The target was thioredoxin, a small redox protein that catalyzes thiol–disulfide exchange, and the binder was a nanobody (VHH).

Target sequence: MSDKIIHLTDDSFDTDVLKADGAILVDFWAEWCGPCKMIAPILDEIADEYQGKLTVAKLNIDQNPGTAPKYGIRGIPTLLLFKTVKWRQPKWVHCLKVS

Starting nanobody sequence: EVQLVESGGGLVQPGGSLTLSCAASGFTVSNQYHAWYRQAPGKKRELVAGIDLGGSITYMDSVKGRFTISRDNAKNSVYLQMNSLRAEDTAVYYCATAIRRGGYYEFVWGQGTLVTVSS

The predicted pose of the binder on its target:
Amino acid sequence: MSDKIIHLTDDSFDTDVLKADGAILVDFWAEWCGPCKMIAPILDEIADEYQGKLTVAKLNIDQNPGTAPKYGIRGIPTLLLFKTVKWRQPKWVHCLKVS
Amino acid sequence: EVQLVESGGGLVQPGGSLTLSCAASGFTVSNQYHAWYRQAPGKKRELVAGIDLGGSITYMDSVKGRFTISRDNAKNSVYLQMNSLRAEDTAVYYCATAIRRGGYYEFVWGQGTLVTVSS
């Protein structure tokens, strides 16, 4: 259990989030975003505590700028919860903004 | 009101040059994250060039040596100088910044300016 966080790309998002089974919490972040880095330890704790129940993933929006616009993300950090089966996709986002 | 307005796009032949401008209003461009993104039809948006909060500049690999991002605080503007343009540079170009609001950065995007590189 050396790495519990999935590091997403624009190319892997479909496979790792949309087509994966279960609940996926996705953190949209950037290196220049101080608040994003402040929540990283909390996300590590969540990934450990909820192993087998919730997957925690991260998408760097500078390296992977193609996904955030699709989900109407207006800023960072943004956490989106995905429940990934085909019939749930039309309303598949429960947004929690970290202030 | 915070706004970004891009200009300078157009039709240009391969090997040509364009300068894109991003005029800011409602805030000052100094000490802010600024970036140029582009999106070609049917493709994902990609980061072209950026100036981070520390002033460090990053370019995507395919534009290094051809494109230059710059900031002019007196004109409250950010620029992208594009030289040696290629057909694959054809896209809508967007200027973006991020405004700090408490524990959150809000993105501000321009409406985009179309660059077409064609013979």

The site on the target comprised the W32–P35 segment, R74–T78, a neighboring patch of I61, D62, P65, G66 and P69, and D11. Residues are numbered sequentially along each chain, not by an antibody scheme. All structures and binding effects described here were computed rather than measured. Each candidate was made from the running best, initially the starting design, and compared with it.

The first candidate carried Y104M in CDR3, where the binder's tyrosine lay against target G75 and I76 and hydrogen-bonded to the G75 backbone. The change was computed to be unfavorable. The variant could not be placed reliably on the target, but methionine lacks both the ring and the hydroxyl, and either may have mattered.

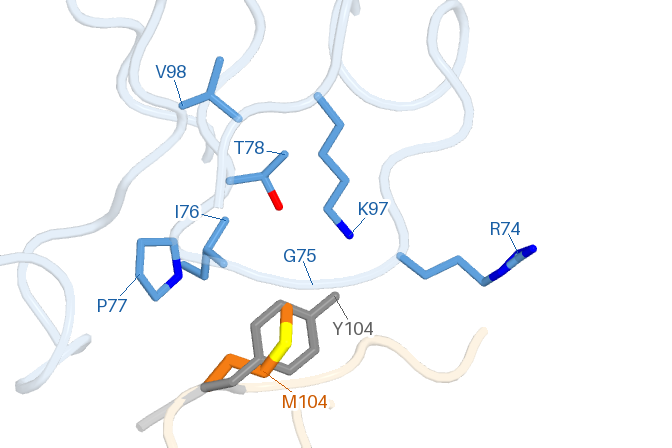
Y104M near target G75 and I76, with the old side chain in gray, the new one in orange and target residues in blue. The close-ups each come from a single predicted structure, whose polar contacts are dashed; only those that persist from model to model count as bonds in the text.

G103A added a methyl group to the preceding CDR3 residue, which only grazed target P35 and P77. The calculation was essentially indifferent, and glycine was retained. Alanine made the same marginal contacts, suggesting that there was room for a methyl group but little for it to engage.

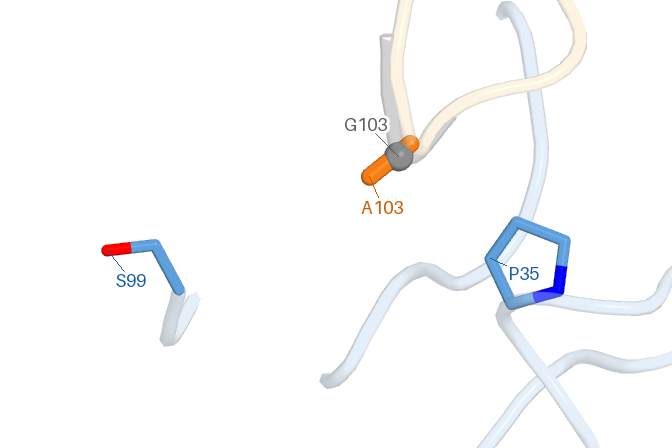
G103A with target P35 and S99.

In CDR1, Y33V replaced a tyrosine that rested on target W32 and hydrogen-bonded to target D62. The result was a predicted loss, with no dependable model of the complex. Valine cannot form that hydrogen bond and was probably too short to cover W32 as well.

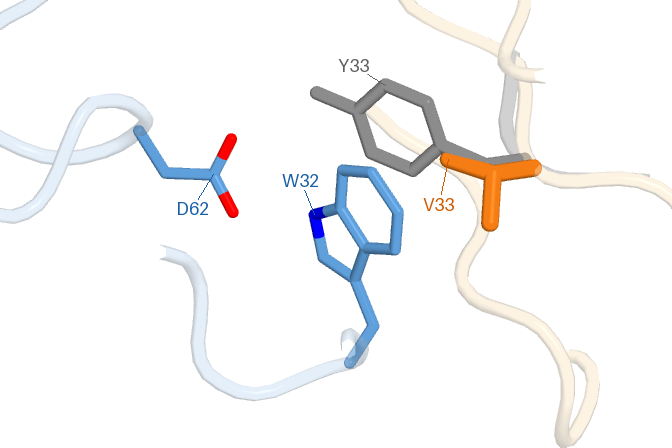
Y33V beside target W32 and D62.

Binder Y105, in CDR3, contacted target W32, C33 and P35, while its backbone hydrogen-bonded to that of target I76. The Y105L candidate was a poorer predicted binder. Its placement was uncertain, although a branched aliphatic side chain may fit this tryptophan and proline surface less well than a flat ring.

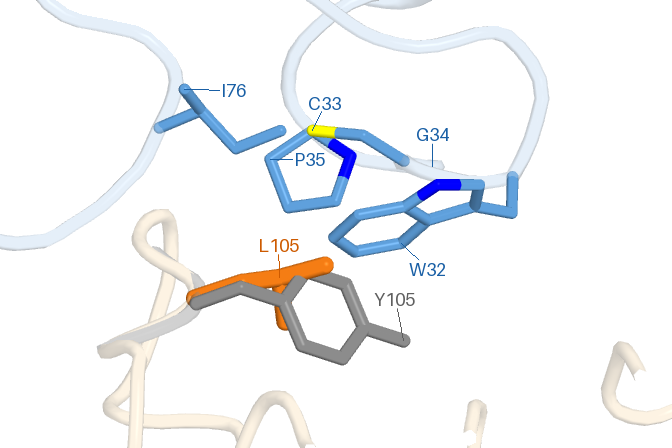
Y105L with target W32, C33, P35 and I76.

F107T altered a CDR3 phenylalanine that sat among target W32, I61, R74, G75 and I76 and shared a main-chain hydrogen bond with R74. It was strongly disfavored by the calculation, and no well-defined binding mode emerged. The small, polar threonine presumably left this largely hydrophobic patch uncovered.

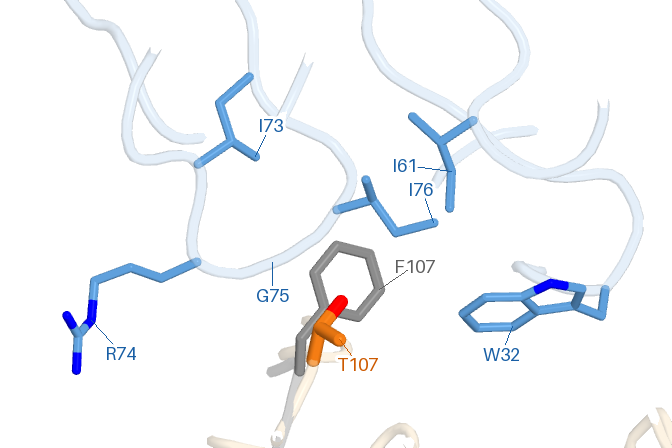
F107T superimposed on the earlier design's pose, among target W32, I61 and I73–I76.

F107L put leucine into the same cluster of target residues. This change was computed to be about neutral and was not carried forward. Leucine kept only the W32 contact, and the nanobody shifted. Binder Y37 gained packing and a hydrogen bond with target D62, while binder K44 left the like charge of target K70 and formed a salt bridge with target D10. Binder Y33 lost its hydrogen bond to D62, and binder L53 its contact with W32. The new framework interactions may have offset what the loops gave up.

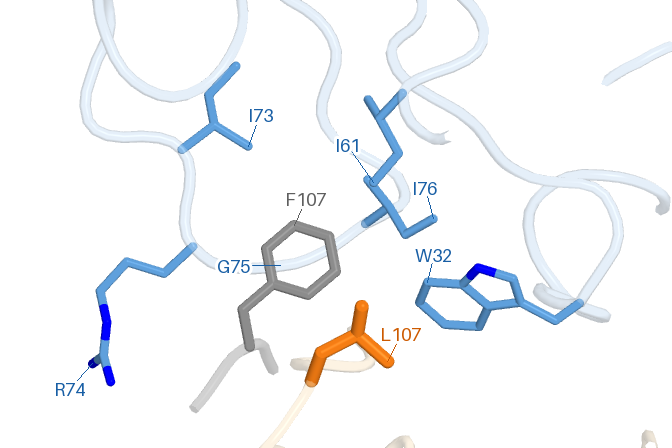
F107L among target W32, I61 and I73–I76.

Next, F107S exchanged the ring between target W32, I61 and R74–I76 for serine. A large predicted loss followed, and the arrangement of the complex was unresolved. As with threonine, the likely cause was the removal of nonpolar bulk, much of which leucine had preserved.

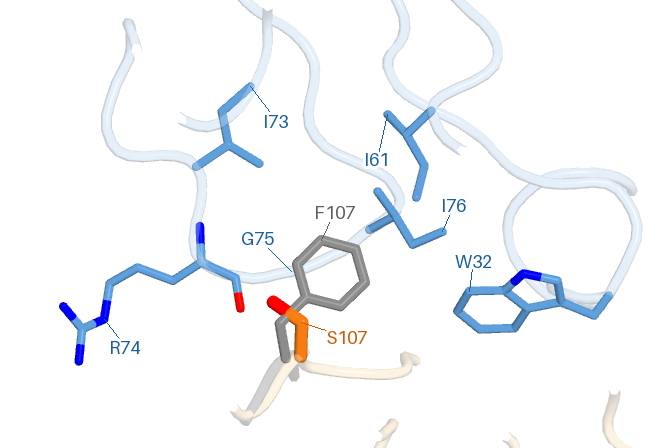
F107S laid onto the earlier design's pose, with target W32, I61 and I73–I76.

E106W enlarged a CDR3 residue that made only glancing contact with target R74 and G75. The calculation disfavored it and gave no trustworthy geometry. Losing a negative charge near R74 or crowding the loop could have been responsible, but the sparse original contacts did not settle the question.

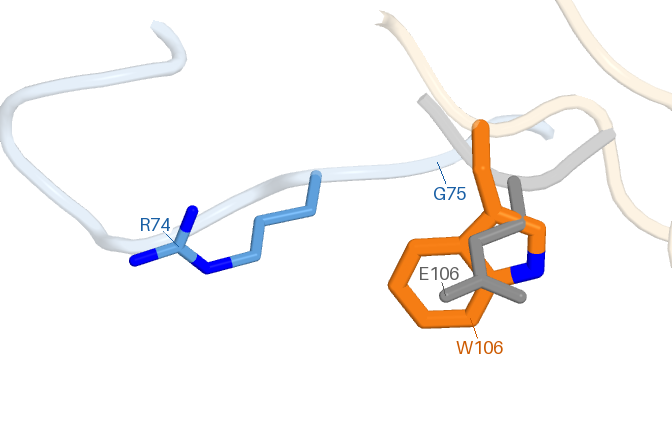
E106W beside target R74 and G75.

Y33F removed only the hydroxyl from the binder tyrosine that touched target W32 and bonded to target D62. This candidate was a poorer predicted binder, and its contacts could not be assigned with confidence. Because the ring was preserved, the result suggested that the polar link to D62 was an important part of this position's contribution.

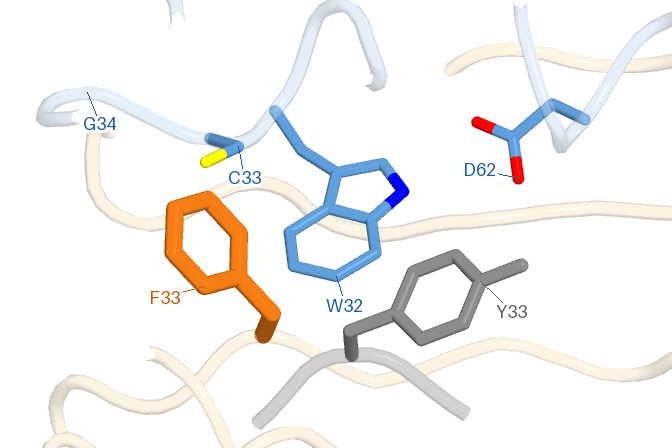
Y33F with target W32–G34 and D62.

Y105W and F107W were introduced together, enlarging the CDR3 ring that covered target W32, C33 and P35 and the one that met W32, I61 and R74–I76. The pair was computed to be unfavorable. No reliable complex was obtained; two indoles may have been too bulky for the space around W32, but their effects could not be separated.

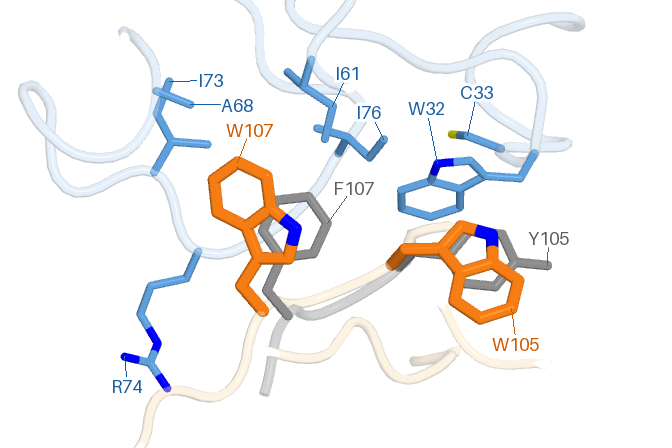
Y105W and F107W with target W32, C33, I61, R74 and I76.

Another candidate combined Y33K, at the position contacting target W32 and D62, with R101E, at a CDR3 position with no persistent target contact. It gave a predicted gain and became the running best, carrying both changes forward. Binder K33 still lay against W32, and E101 made no stable contact. A positive charge near D62 may have helped, as may the charge reversal in CDR3, but neither change was tested alone.

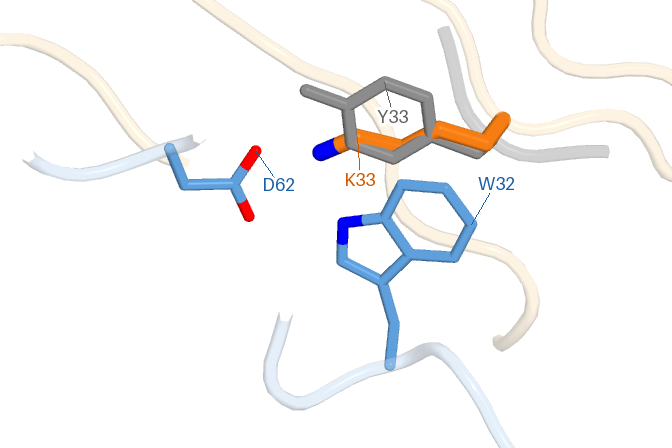
Y33K beside target W32 and D62.

On this new background, Y105W was tested by itself, replacing the tyrosine that lay over target W32, C33 and P35. The change was computed to be strongly unfavorable, and the binder had no clear placement. Together with the leucine result, this suggested that the position depended on the size and shape of tyrosine, beyond simple hydrophobicity or aromaticity.

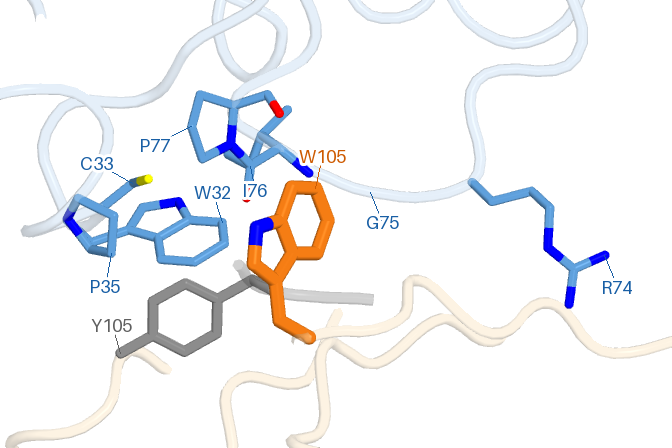
Y105W superimposed on the earlier design's pose, near target W32, C33, P35 and R74–P77.

K33D reversed the charge of the binder lysine resting on target W32. The candidate was a much poorer predicted binder. Although its geometry was undetermined, a short acidic side chain would be expected to offer W32 little surface and to repel target D62.

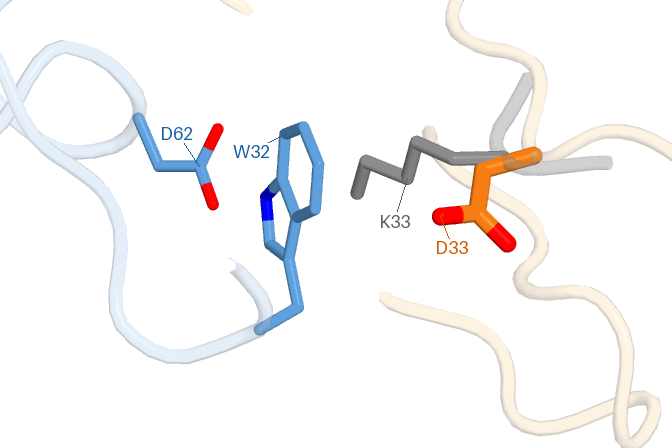
K33D laid onto the earlier design's pose, with target W32 and D62.

H34N changed the adjacent CDR1 residue, which had no consistent contact with the target. It was favored by the calculation and joined the running best. Asparagine likewise made no lasting contact, while binder R45 in the framework gained packing against target P65. An indirect effect on loop or framework geometry was plausible, but the contacts at position 34 did not explain the result.

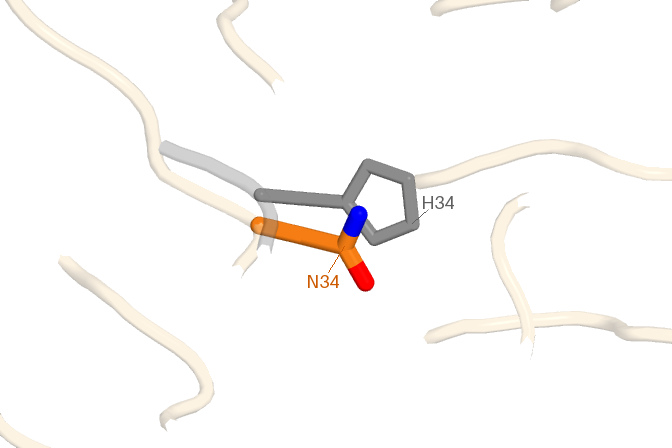
H34N in the binder, with no target residue near enough to be drawn.

K33R replaced a lysine that, in the model of the running best, now formed a salt bridge with target D62 as well as touching target W32. The candidate was a better predicted binder, and the change was kept. Arginine made the same two interactions. Its flat guanidinium group may have paired better with the carboxylate and lain more snugly against the indole.

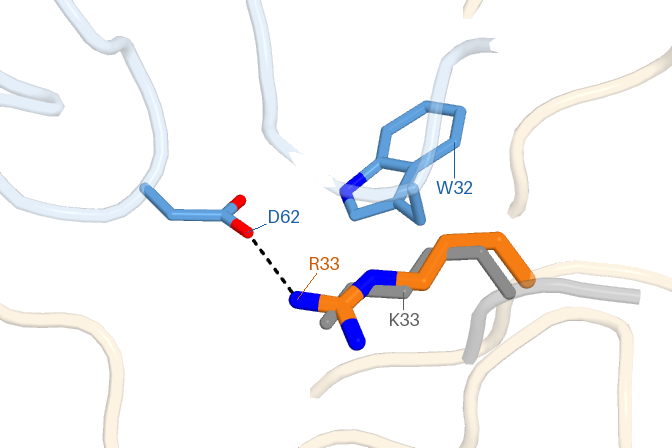
K33R beside target W32 and D62.

F107L was then revisited, with the phenylalanine contacting target W32, I61, G75 and I76 and bonded through its backbone to target R74. This time the outcome was a predicted loss. Leucine kept the backbone bond and touched I61, R74 and G75, but no longer reached W32 or I76, while binder Y37 gained a hydrogen bond to target D62. Leucine thus covered less of the patch in both backgrounds, and here the compensation was apparently insufficient.

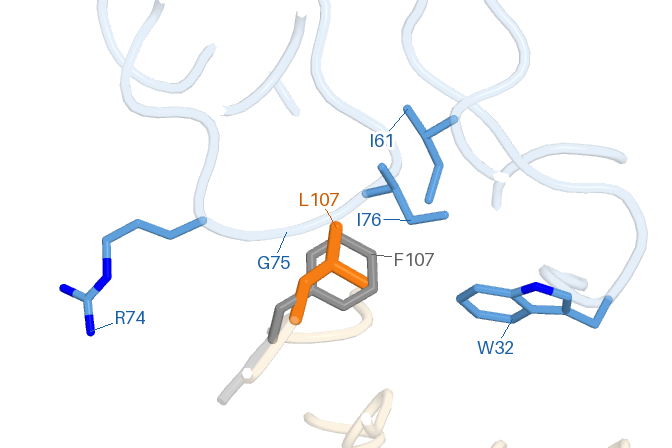
F107L with target W32, I61 and R74–I76.

R33N substituted a short, neutral amide for the arginine that spanned target W32 and D62. The calculation strongly disfavored it, returning no convincing binding mode. Asparagine cannot form a salt bridge and, though able to donate hydrogen bonds, probably lacked the reach of tyrosine, lysine or arginine.

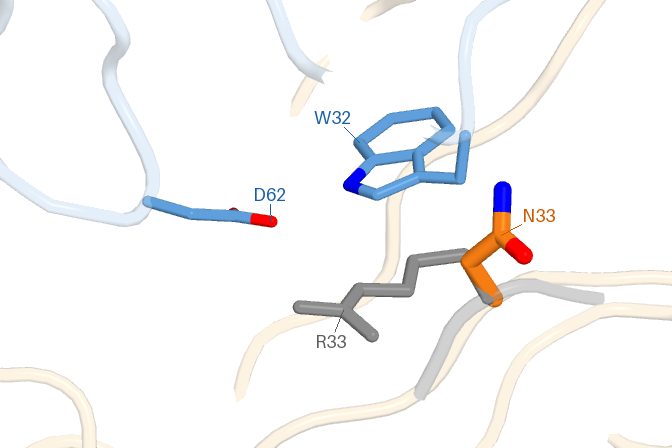
R33N superimposed on the earlier design's pose, with target W32 and D62.

Y105L was also repeated on the running best, where the tyrosine still covered target W32, C33 and P35. The predicted loss was large. Leucine retained those partners and the backbone hydrogen bond to target I76; elsewhere, binder R100 lost contact with target P35 and binder F107 gained contact with target R74. These modest differences did not account for the size of the effect, although leucine may have fitted the same surface less closely.

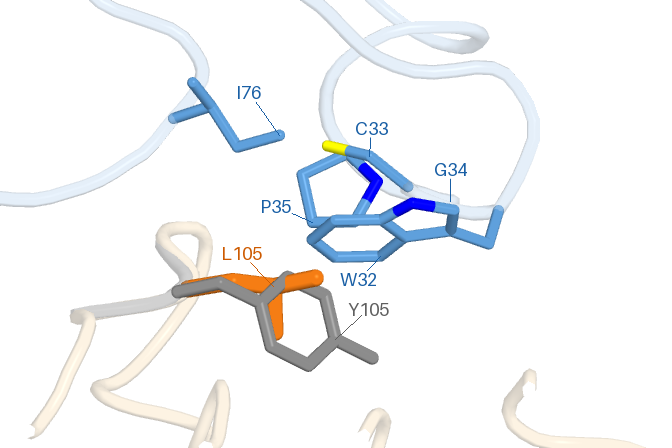
Y105L near target W32–P35 and I76.

L53W and Y104L together altered a CDR2 leucine that touched target W32 and the CDR3 tyrosine that lay along target G75 and I76. The combination was computed to be highly unfavorable, and its contacts were left uncertain. Crowding at W32 and loss of the tyrosine's hydrogen bond to G75 were both possible causes, and this candidate could not distinguish them.

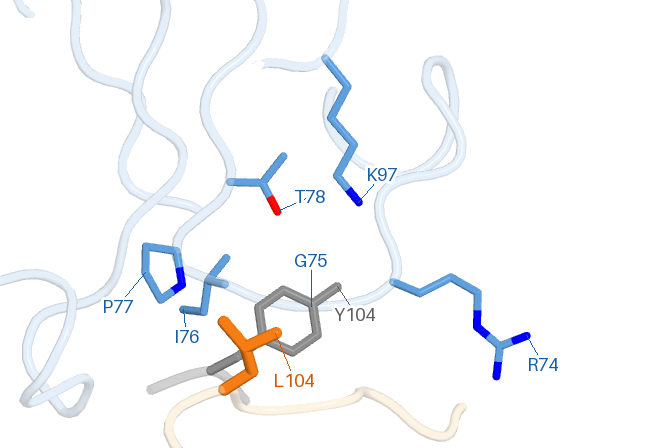
Y104L near target R74–T78.

The best design overall was the one produced by K33R. It differed from the start by Y33R, H34N and R101E and was a far better predicted binder, with a confidently modelled interface.

Final nanobody sequence: EVQLVESGGGLVQPGGSLTLSCAASGFTVSNQRNAWYRQAPGKKRELVAGIDLGGSITYMDSVKGRFTISRDNAKNSVYLQMNSLRAEDTAVYYCATAIREGGYYEFVWGQGTLVTVSS

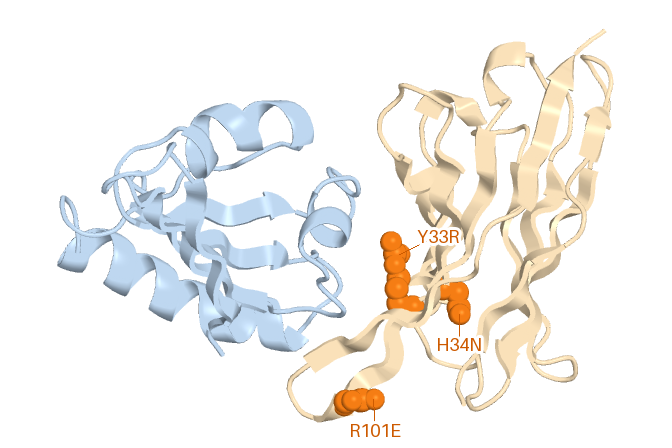
The whole final complex, with the target in pale blue, the binder in pale orange and side chains that differ from the start as orange spheres.

Taken together, the predictions favored a binder that surrounded target W32 and ran its CDR3 along target R74–I76. Three aromatic binder residues carried that arrangement: Y104 hydrogen-bonded to the G75 backbone, Y105 covered W32, C33 and P35, and F107 filled the patch formed by W32, I61, G75 and I76. The backbones of Y105 and F107 also paired with those of target I76 and R74, respectively. At binder position 33, the calculation preferred a long side chain able to lie on W32 and donate a hydrogen bond to target D62, with arginine the best of those tried.

Around this core in the final model, binder L53 and A98 touched target W32, R100 met target P35, and E106 lay against target R74. In the binder framework, Y37 and R45 contacted target P65, L47 contacted target D62, and K44 formed a salt bridge with target D11. Binder N34 was favored without a direct contact, whereas the separate value of E101 remained unknown.

The predictions argued against short, acidic or purely nonpolar side chains at binder position 33, small polar ones at 107, leucine or tryptophan at 105, methionine at 104 and tryptophan at 106. Leucine at 107 was neutral at best. They favored keeping the CDR3 rings intact and pairing target D62 with a long, positively charged side chain.